The target is the molybdopterin synthase sulfur carrier subunit from an Acidobacteriota bacterium.

Target sequence: MGPARRWPAAGRLRQGRGGGQGAGQGALKLTFRIPGPLLSFTGGRTVVDAEAEASTVAEALDQLWRLYPGLRDRVLTEQGQVRPHVNVFVGPDSIRDTGGLSTPLEGRVEIAIIPAVSGGVAPGRDG

Starting nanobody sequence: QVQLQESGGGLVQAGGSLRLSCAASGNTSSLDLMGWYRQAPGKEREFVAAIFRDGLALYADSVKGRFTISRDNAKNTVYLQMNSLKPEDTAVYYCASIDNGYWGQGTQVTVSS

In silico complex, binder last:
Amino acid sequence: MGPARRWPAAGRLRQGRGGGQGAGQGALKLTFRIPGPLLSFTGGRTVVDAEAEASTVAEALDQLWRLYPGLRDRVLTEQGQVRPHVNVFVGPDSIRDTGGLSTPLEGRVEIAIIPAVSGGVAPGRDG
Amino acid sequence: QVQLQESGGGLVQAGGSLRLSCAASGNTSSLDLMGWYRQAPGKEREFVAAIFRDGLALYADSVKGRFTISRDNAKNTVYLQMNSLKPEDTAVYYCASIDNGYWGQGTQVTVSS
């Protein structure tokens, strides 16, 4: 909703978040790096910039799902966990090392999603 | 189309090192995320490392600190320096253009104890 202020963003709810126990403050500047196997879900965008009030990876990804709903099922299971063989990184760090979807975020954040890739060089498999 | 040419695999003793190379040719102007995957006998192919054109490198937990991915954008070549090799690193290693879904033929790395 470009014109209406669905998010009271300009005023930025005074530091935003109030006393929330999340690590982040106010809106994060998010850059998502989306590799080729997922591009059909983003209309071809390899880099998605956004801002969102988020303090964890899960909350940052919620913004990505709002923009591109089809991506969620390629990254998360029905139970809301990162799929086996899918890797999510914050900068250089795999979130499997930093607390999974609860990994705290602050500042400007780059998140890369490396999708599961099946098969090998066998003809006709993964393109 | 992109073609990927791998080299550098071989047999090495535990604790040793190898350097894999992957040269890309063809329509390389759209290559951003390049990387390496590996597949051991009886196991699924797994992510090893990837690197974006701007140099951001990503590593699987099992190789972080031992492997280094790098790239030379002028040569359209990606490298995987593998140090402190362990028998569990034994696998066929595949270069990939992850953005485009192109794969190399794979190169065997065998680490003997």

All structures and binding effects described here are computed predictions, not bench measurements.

## Variant 1: I98R

With I98R in the binder's CDR3, predicted affinity falls sharply from the starting design. Ile98 only grazes target Pro37, yet with arginine there the nanobody cannot be placed with confidence. A long, charged side chain may be hard to accommodate here. The starting design remains the current lead.

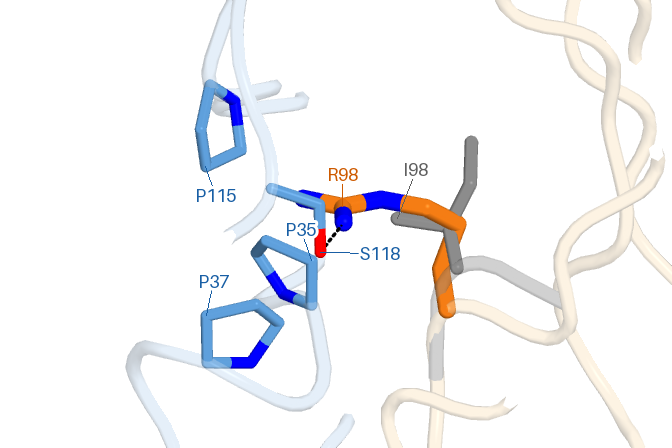
I98R, with the old side chain in gray, the new one in orange, and target Pro35, Pro37, Pro115 and Ser118 in blue. The close-ups each come from a single predicted structure, whose polar contacts are dashed; the text counts only contacts that most of the models share.

## Variant 2: L58W

The CDR2 mutation L58W scores far below the current lead. Leu58 rests against target Phe89 and Ile114, and the variant has no reliable pose. Tryptophan is also hydrophobic, so its bulk is the likelier problem.

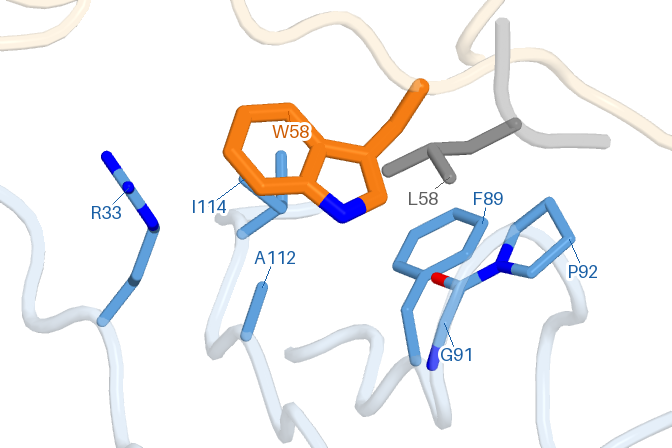
L58W near target Phe89, Pro92 and Ile114.

## Variant 3: A57G, D99L, G101D

A57G in CDR2 joins D99L and G101D in CDR3, and predicted affinity rises greatly. Binder Asp99 hydrogen-bonds to the backbone of target Gly36. Leu99 holds Gly36 through its own backbone and also packs against target Arg33 and Thr46, whose aliphatic portions plausibly suit leucine. Binder Asp101 lies against target Gly36 and Pro37, where glycine has no lasting contact, while position 57 still just brushes target Pro92.

The pose also shifts. Binder Asp32 replaces Asp54 as the salt-bridge partner of target Arg33, binder Leu33 reaches target Ile114, and binder Tyr37 hydrogen-bonds to the backbone of target Pro115. Binder Glu44 loses its hydrogen bond to target His85, and binder Leu58 leaves Ile114. No single mutation can take the credit, and all three carry forward in the new lead.

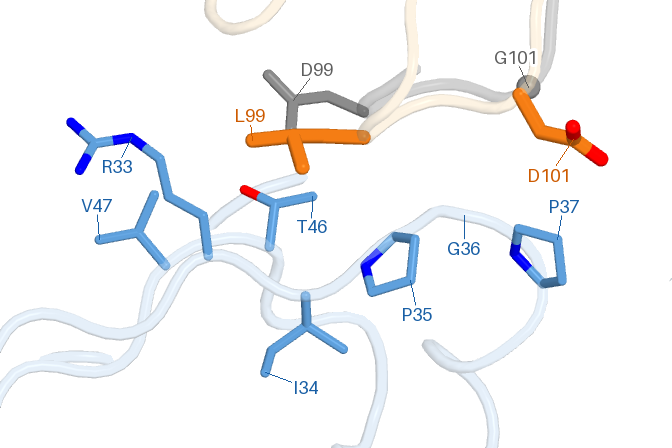
D99L and G101D beside target Arg33, Gly36, Pro37 and Thr46, with the old binder laid onto the new pose.

## Variant 4: N27D, N100W, Y102N

Combining N27D in CDR1 with N100W and Y102N in CDR3 scores far below the current lead. Of the original residues, only Asn100 even grazes the target, at Thr46, and none of the replacements makes a steady contact. The damage may be indirect: binder Leu99 comes off target Arg33, and binder Asp101 off target Gly36. Gains between binder Leu58 and target Ile114, and binder Lys64 and target Asp93, do not compensate.

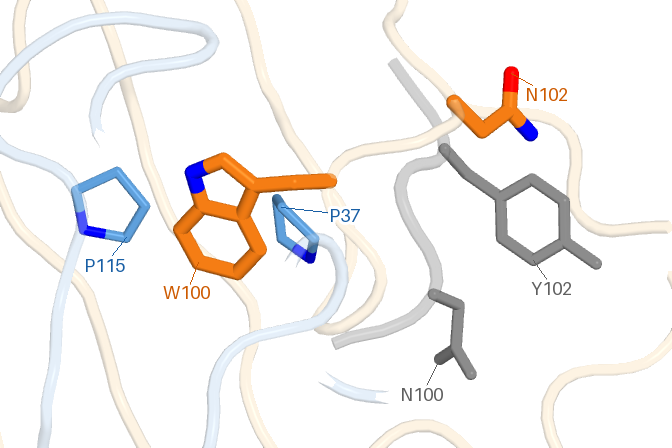
N100W and Y102N with target Pro37 and Pro115, the old binder laid onto the new pose.

## Variant 5: F52Y, L58G, L99T

Predicted affinity falls steeply with F52Y, L58G and L99T, and no dependable pose emerges. In the current lead, binder Phe52 and Leu99 both lean on target Arg33, while binder Leu58 covers target Phe89 and Pro92. Losing the leucines probably removes useful nonpolar surface, though the effects cannot be separated.

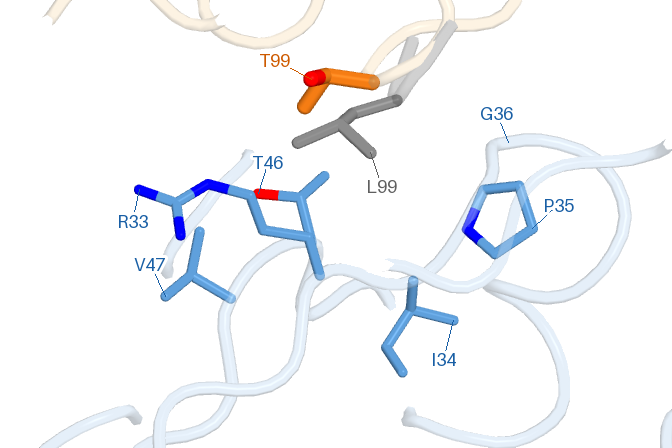
L99T near target Arg33, Gly36 and Thr46, with the variant laid onto the earlier pose.

## Variant 6: G57L, I98V, N100D

The variant carrying G57L, I98V and N100D scores far below the current lead. Binder Gly57 and Asn100 only brush target Pro92 and Thr46, respectively, and binder Ile98 bonds to target Gly36 through its backbone, as valine could too. These contacts do not explain why the pose becomes uncertain.

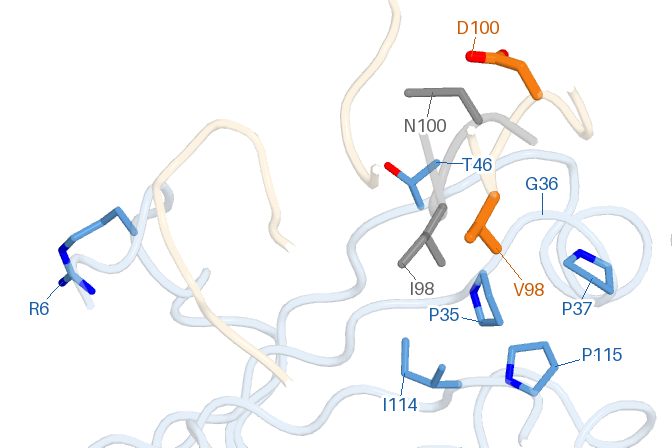
I98V and N100D near target Gly36, Pro37 and Thr46.

## Variant 7: L58P

L58P brings a large fall in predicted affinity. Proline still sits against target Phe89 and Pro92, but binder Leu56 leaves target Gly91. In the framework, Glu44 loses its salt bridge to target Arg125, and binder Arg45 its packing against target Ser118. Proline's constrained backbone may alter how the whole nanobody sits.

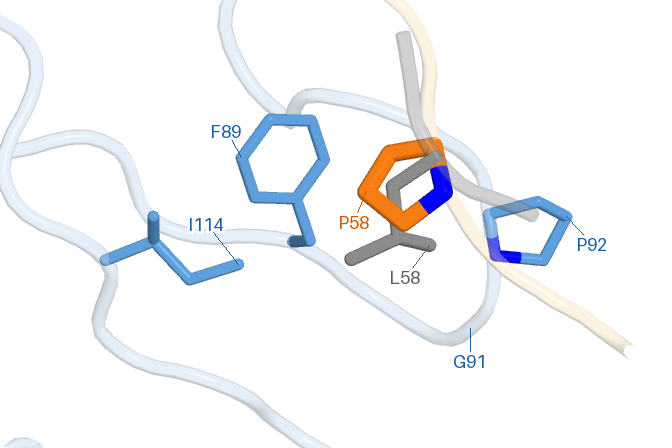
L58P with target Phe89, Gly91, Pro92 and Ile114.

## Variant 8: L33F, L99F, Y102I

Together, L33F, L99F and Y102I score far below the current lead, leaving the binding mode unresolved. Binder Leu33 already meets target Ile114, and binder Leu99 meets target Arg33 and Thr46, so larger rings may crowd either site. Binder Tyr102 has no steady contact to lose.

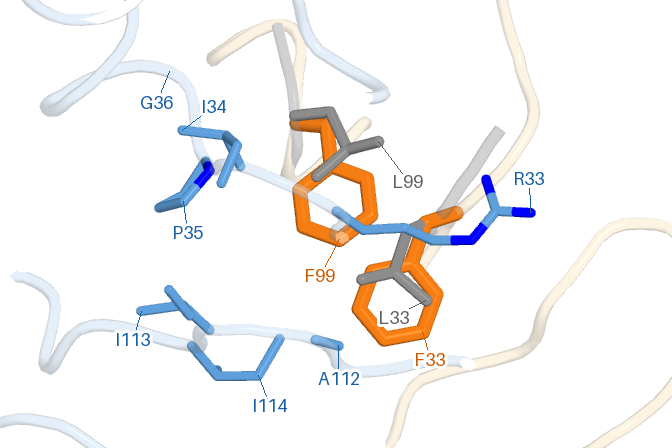
L99F and L33F near target Arg33, Gly36 and Ile114.

## Variant 9: L99S

With L99S alone, predicted affinity falls a long way. Serine merely skims target Gly36 and Leu39, giving up leucine's packing against target Arg33 and Thr46 and its backbone hydrogen bond to Gly36. The bridge from binder Glu44 to target Arg125 also goes. Leucine's side chain seems to hold the CDR3 backbone in place.

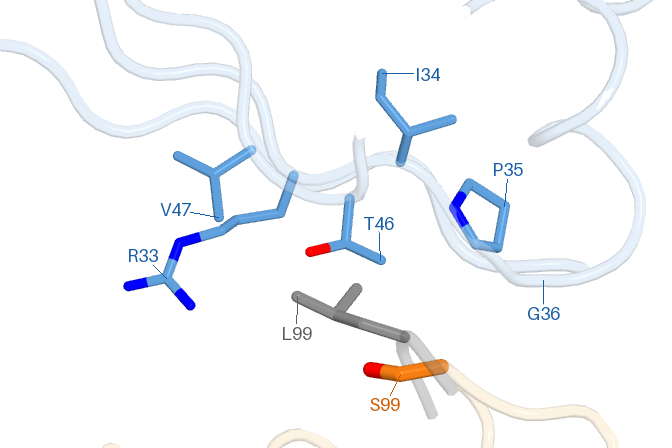
L99S beside target Arg33, Gly36 and Thr46.

## Variant 10: D32I, N100L, D101E

D32I, N100L and D101E yield a variant that scores far below the current lead and cannot be docked convincingly. Isoleucine cannot keep the salt bridge from binder Asp32 to target Arg33, and glutamate may be too long where binder Asp101 meets target Gly36 and Pro37. Either could matter, as could N100L.

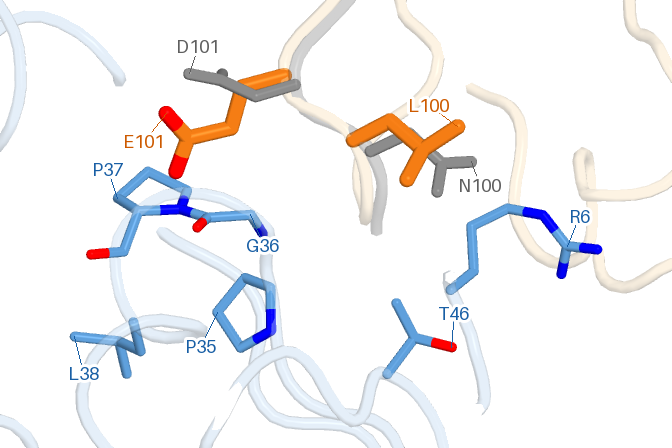
D101E and N100L near target Gly36, Pro37 and Thr46, with the variant laid onto the earlier pose.

## Variant 11: F52M

Predicted affinity rises with F52M in CDR2. Methionine lies against target Arg33 as phenylalanine does, and binder Leu58 loses its contact with target Pro92, so the contacts offer no clear explanation. A flexible side chain may fit along the arginine better than a rigid ring. This variant becomes the current lead.

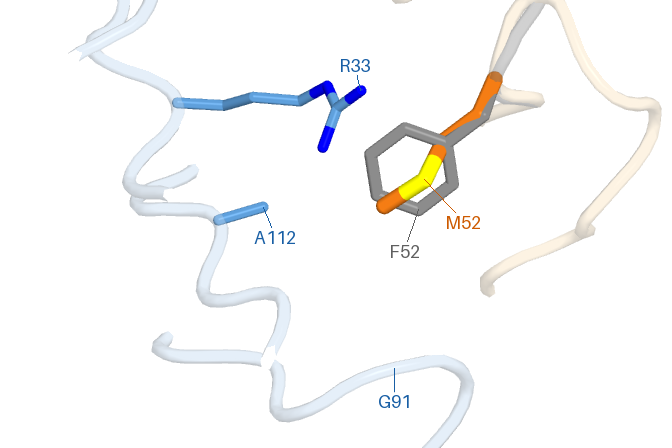
F52M with target Arg33, Gly91 and Ala112.

## Variant 12: G57A, Y59S, I98P

The set G57A, Y59S and I98P scores far below the current lead, with no trustworthy pose. Binder Gly57 and Tyr59 lightly touch target Pro92 and Phe89, respectively, while binder Ile98 shares a backbone hydrogen bond with target Gly36. Proline lacks an amide hydrogen and restricts the backbone, making it a plausible but unisolated cause.

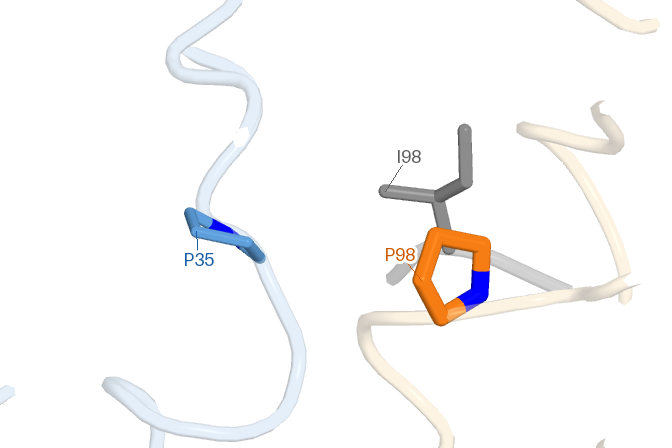
I98P beside target Pro35, with the variant laid onto the earlier pose.

## Variant 13: D32Y

After D32Y in CDR1, predicted affinity falls heavily. The salt bridge to target Arg33 disappears, and tyrosine finds no steady partner. Binder Tyr37 and Asp101 also lose packing against target Pro115 and Pro37, respectively, and binder Glu44 loses its bridge to target Arg125. The charge pair at Arg33 probably steadies the wider interface.

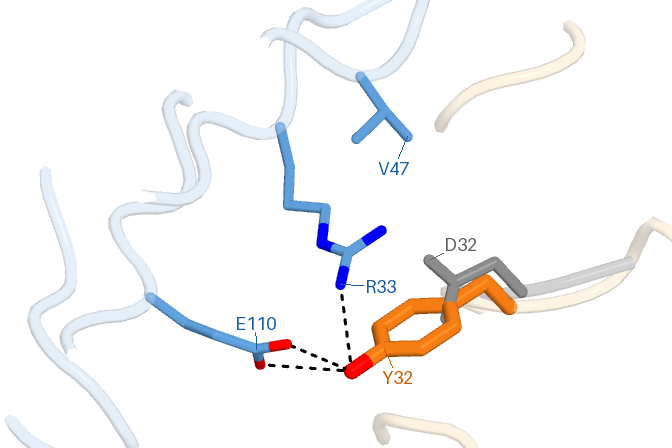
D32Y with target Arg33, Val47 and Glu110.

## Variant 14: L99I

L99I scores far below the current lead. Isoleucine keeps the backbone bond to target Gly36 and the packing against target Thr46, but no longer rests on target Arg33. Binder Leu58 regains target Ile114 without making up the loss. Since the two side chains are isomers, shape appears to matter beyond hydrophobicity.

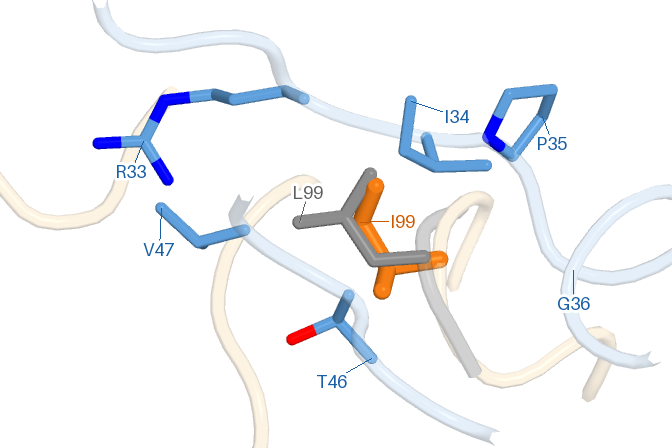
L99I beside target Arg33, Gly36 and Thr46.

## Variant 15: L56M, N100V, D101Y

With L56M, N100V and D101Y, predicted affinity falls markedly. Binder Met56 keeps leucine's contacts with target Gly91 and Pro92, and position 100 stays marginal. Binder Tyr101 keeps target Pro37 and trades target Gly36 for packing and a hydrogen bond at target Ser118. Binder Leu58 regains Pro92, but binder Leu99 slips off target Arg33, which may outweigh the gains.

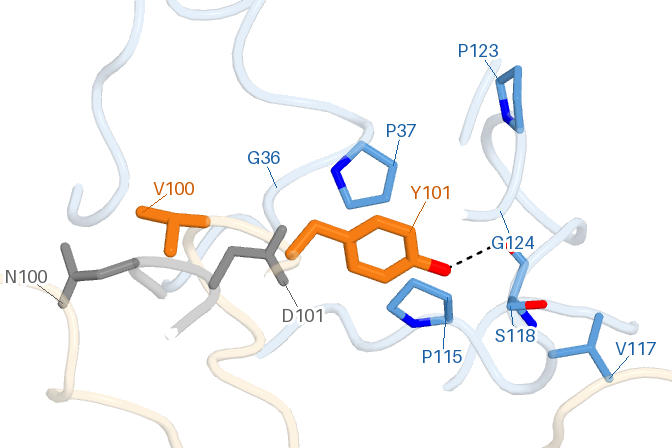
D101Y and N100V near target Gly36, Pro37 and Ser118.

## Variant 16: L58Q, Y59W, L99V

The combination of L58Q, Y59W and L99V scores far below the current lead, and its placement is uncertain. Glutamine puts a polar group where binder Leu58 meets target Phe89, and tryptophan enlarges a residue that only grazes that ring. Valine may be too short to span target Arg33 and Thr46 as leucine does. Any of these could contribute.

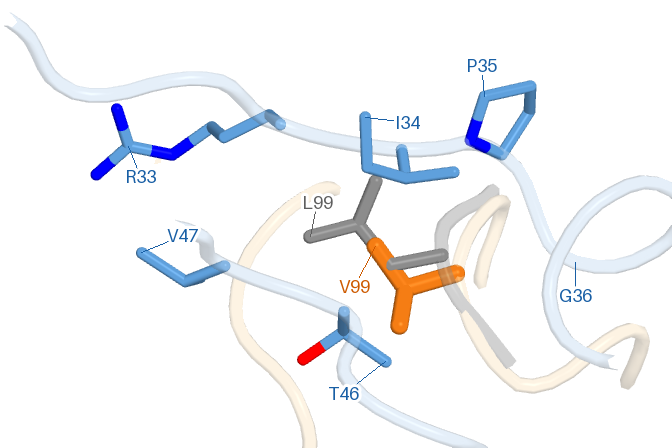
L99V near target Arg33, Gly36 and Thr46, with the variant laid onto the earlier pose.

## The final design

The best design is variant 11, which carries F52M, A57G, D99L and G101D and has a predicted affinity far above the start, with a confidently modelled interface.

Final sequence: QVQLQESGGGLVQAGGSLRLSCAASGNTSSLDLMGWYRQAPGKEREFVAAIMRDGLGLYADSVKGRFTISRDNAKNTVYLQMNSLKPEDTAVYYCASILNDYWGQGTQVTVSS

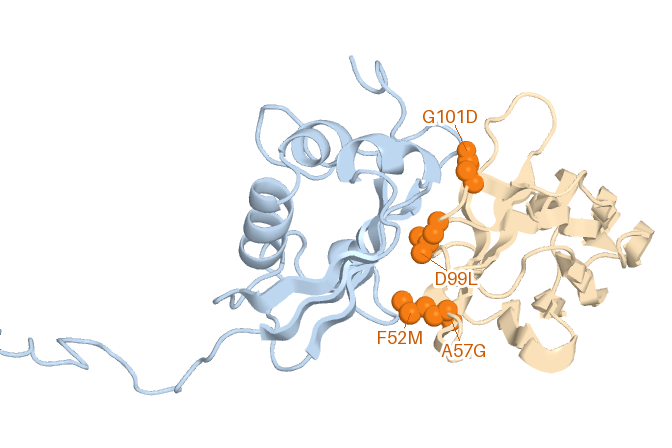
The whole final complex, with the target in pale blue, the binder in pale orange and side chains that differ from the start as orange spheres.

The predictions favor a binder that surrounds target Arg33, with aspartate at binder position 32 for the salt bridge, methionine over phenylalanine at 52, and leucine at 99. In CDR3, the backbones of Ile98 and Leu99 bond to target Gly36, and binder Asp101 lies against target Gly36 and Pro37, though its own contribution is never isolated.

They also favor keeping nonpolar cover nearby: binder Leu33, Phe47 and Leu58 over the patch formed by target Phe89 and Ile114, and binder Leu56 on target Gly91 and Pro92. Framework Tyr37, Glu44, Arg45 and Phe47 hold the target loop from Pro115 to Ser118, but no variant tests them.

The changes the predictions most clearly disfavor are tyrosine in place of the acid at binder position 32, tryptophan or proline at 58, arginine at 98, and serine or even isoleucine at 99. Wherever Leu99 loses its hold on target Arg33, contacts gained elsewhere fail to rescue predicted affinity.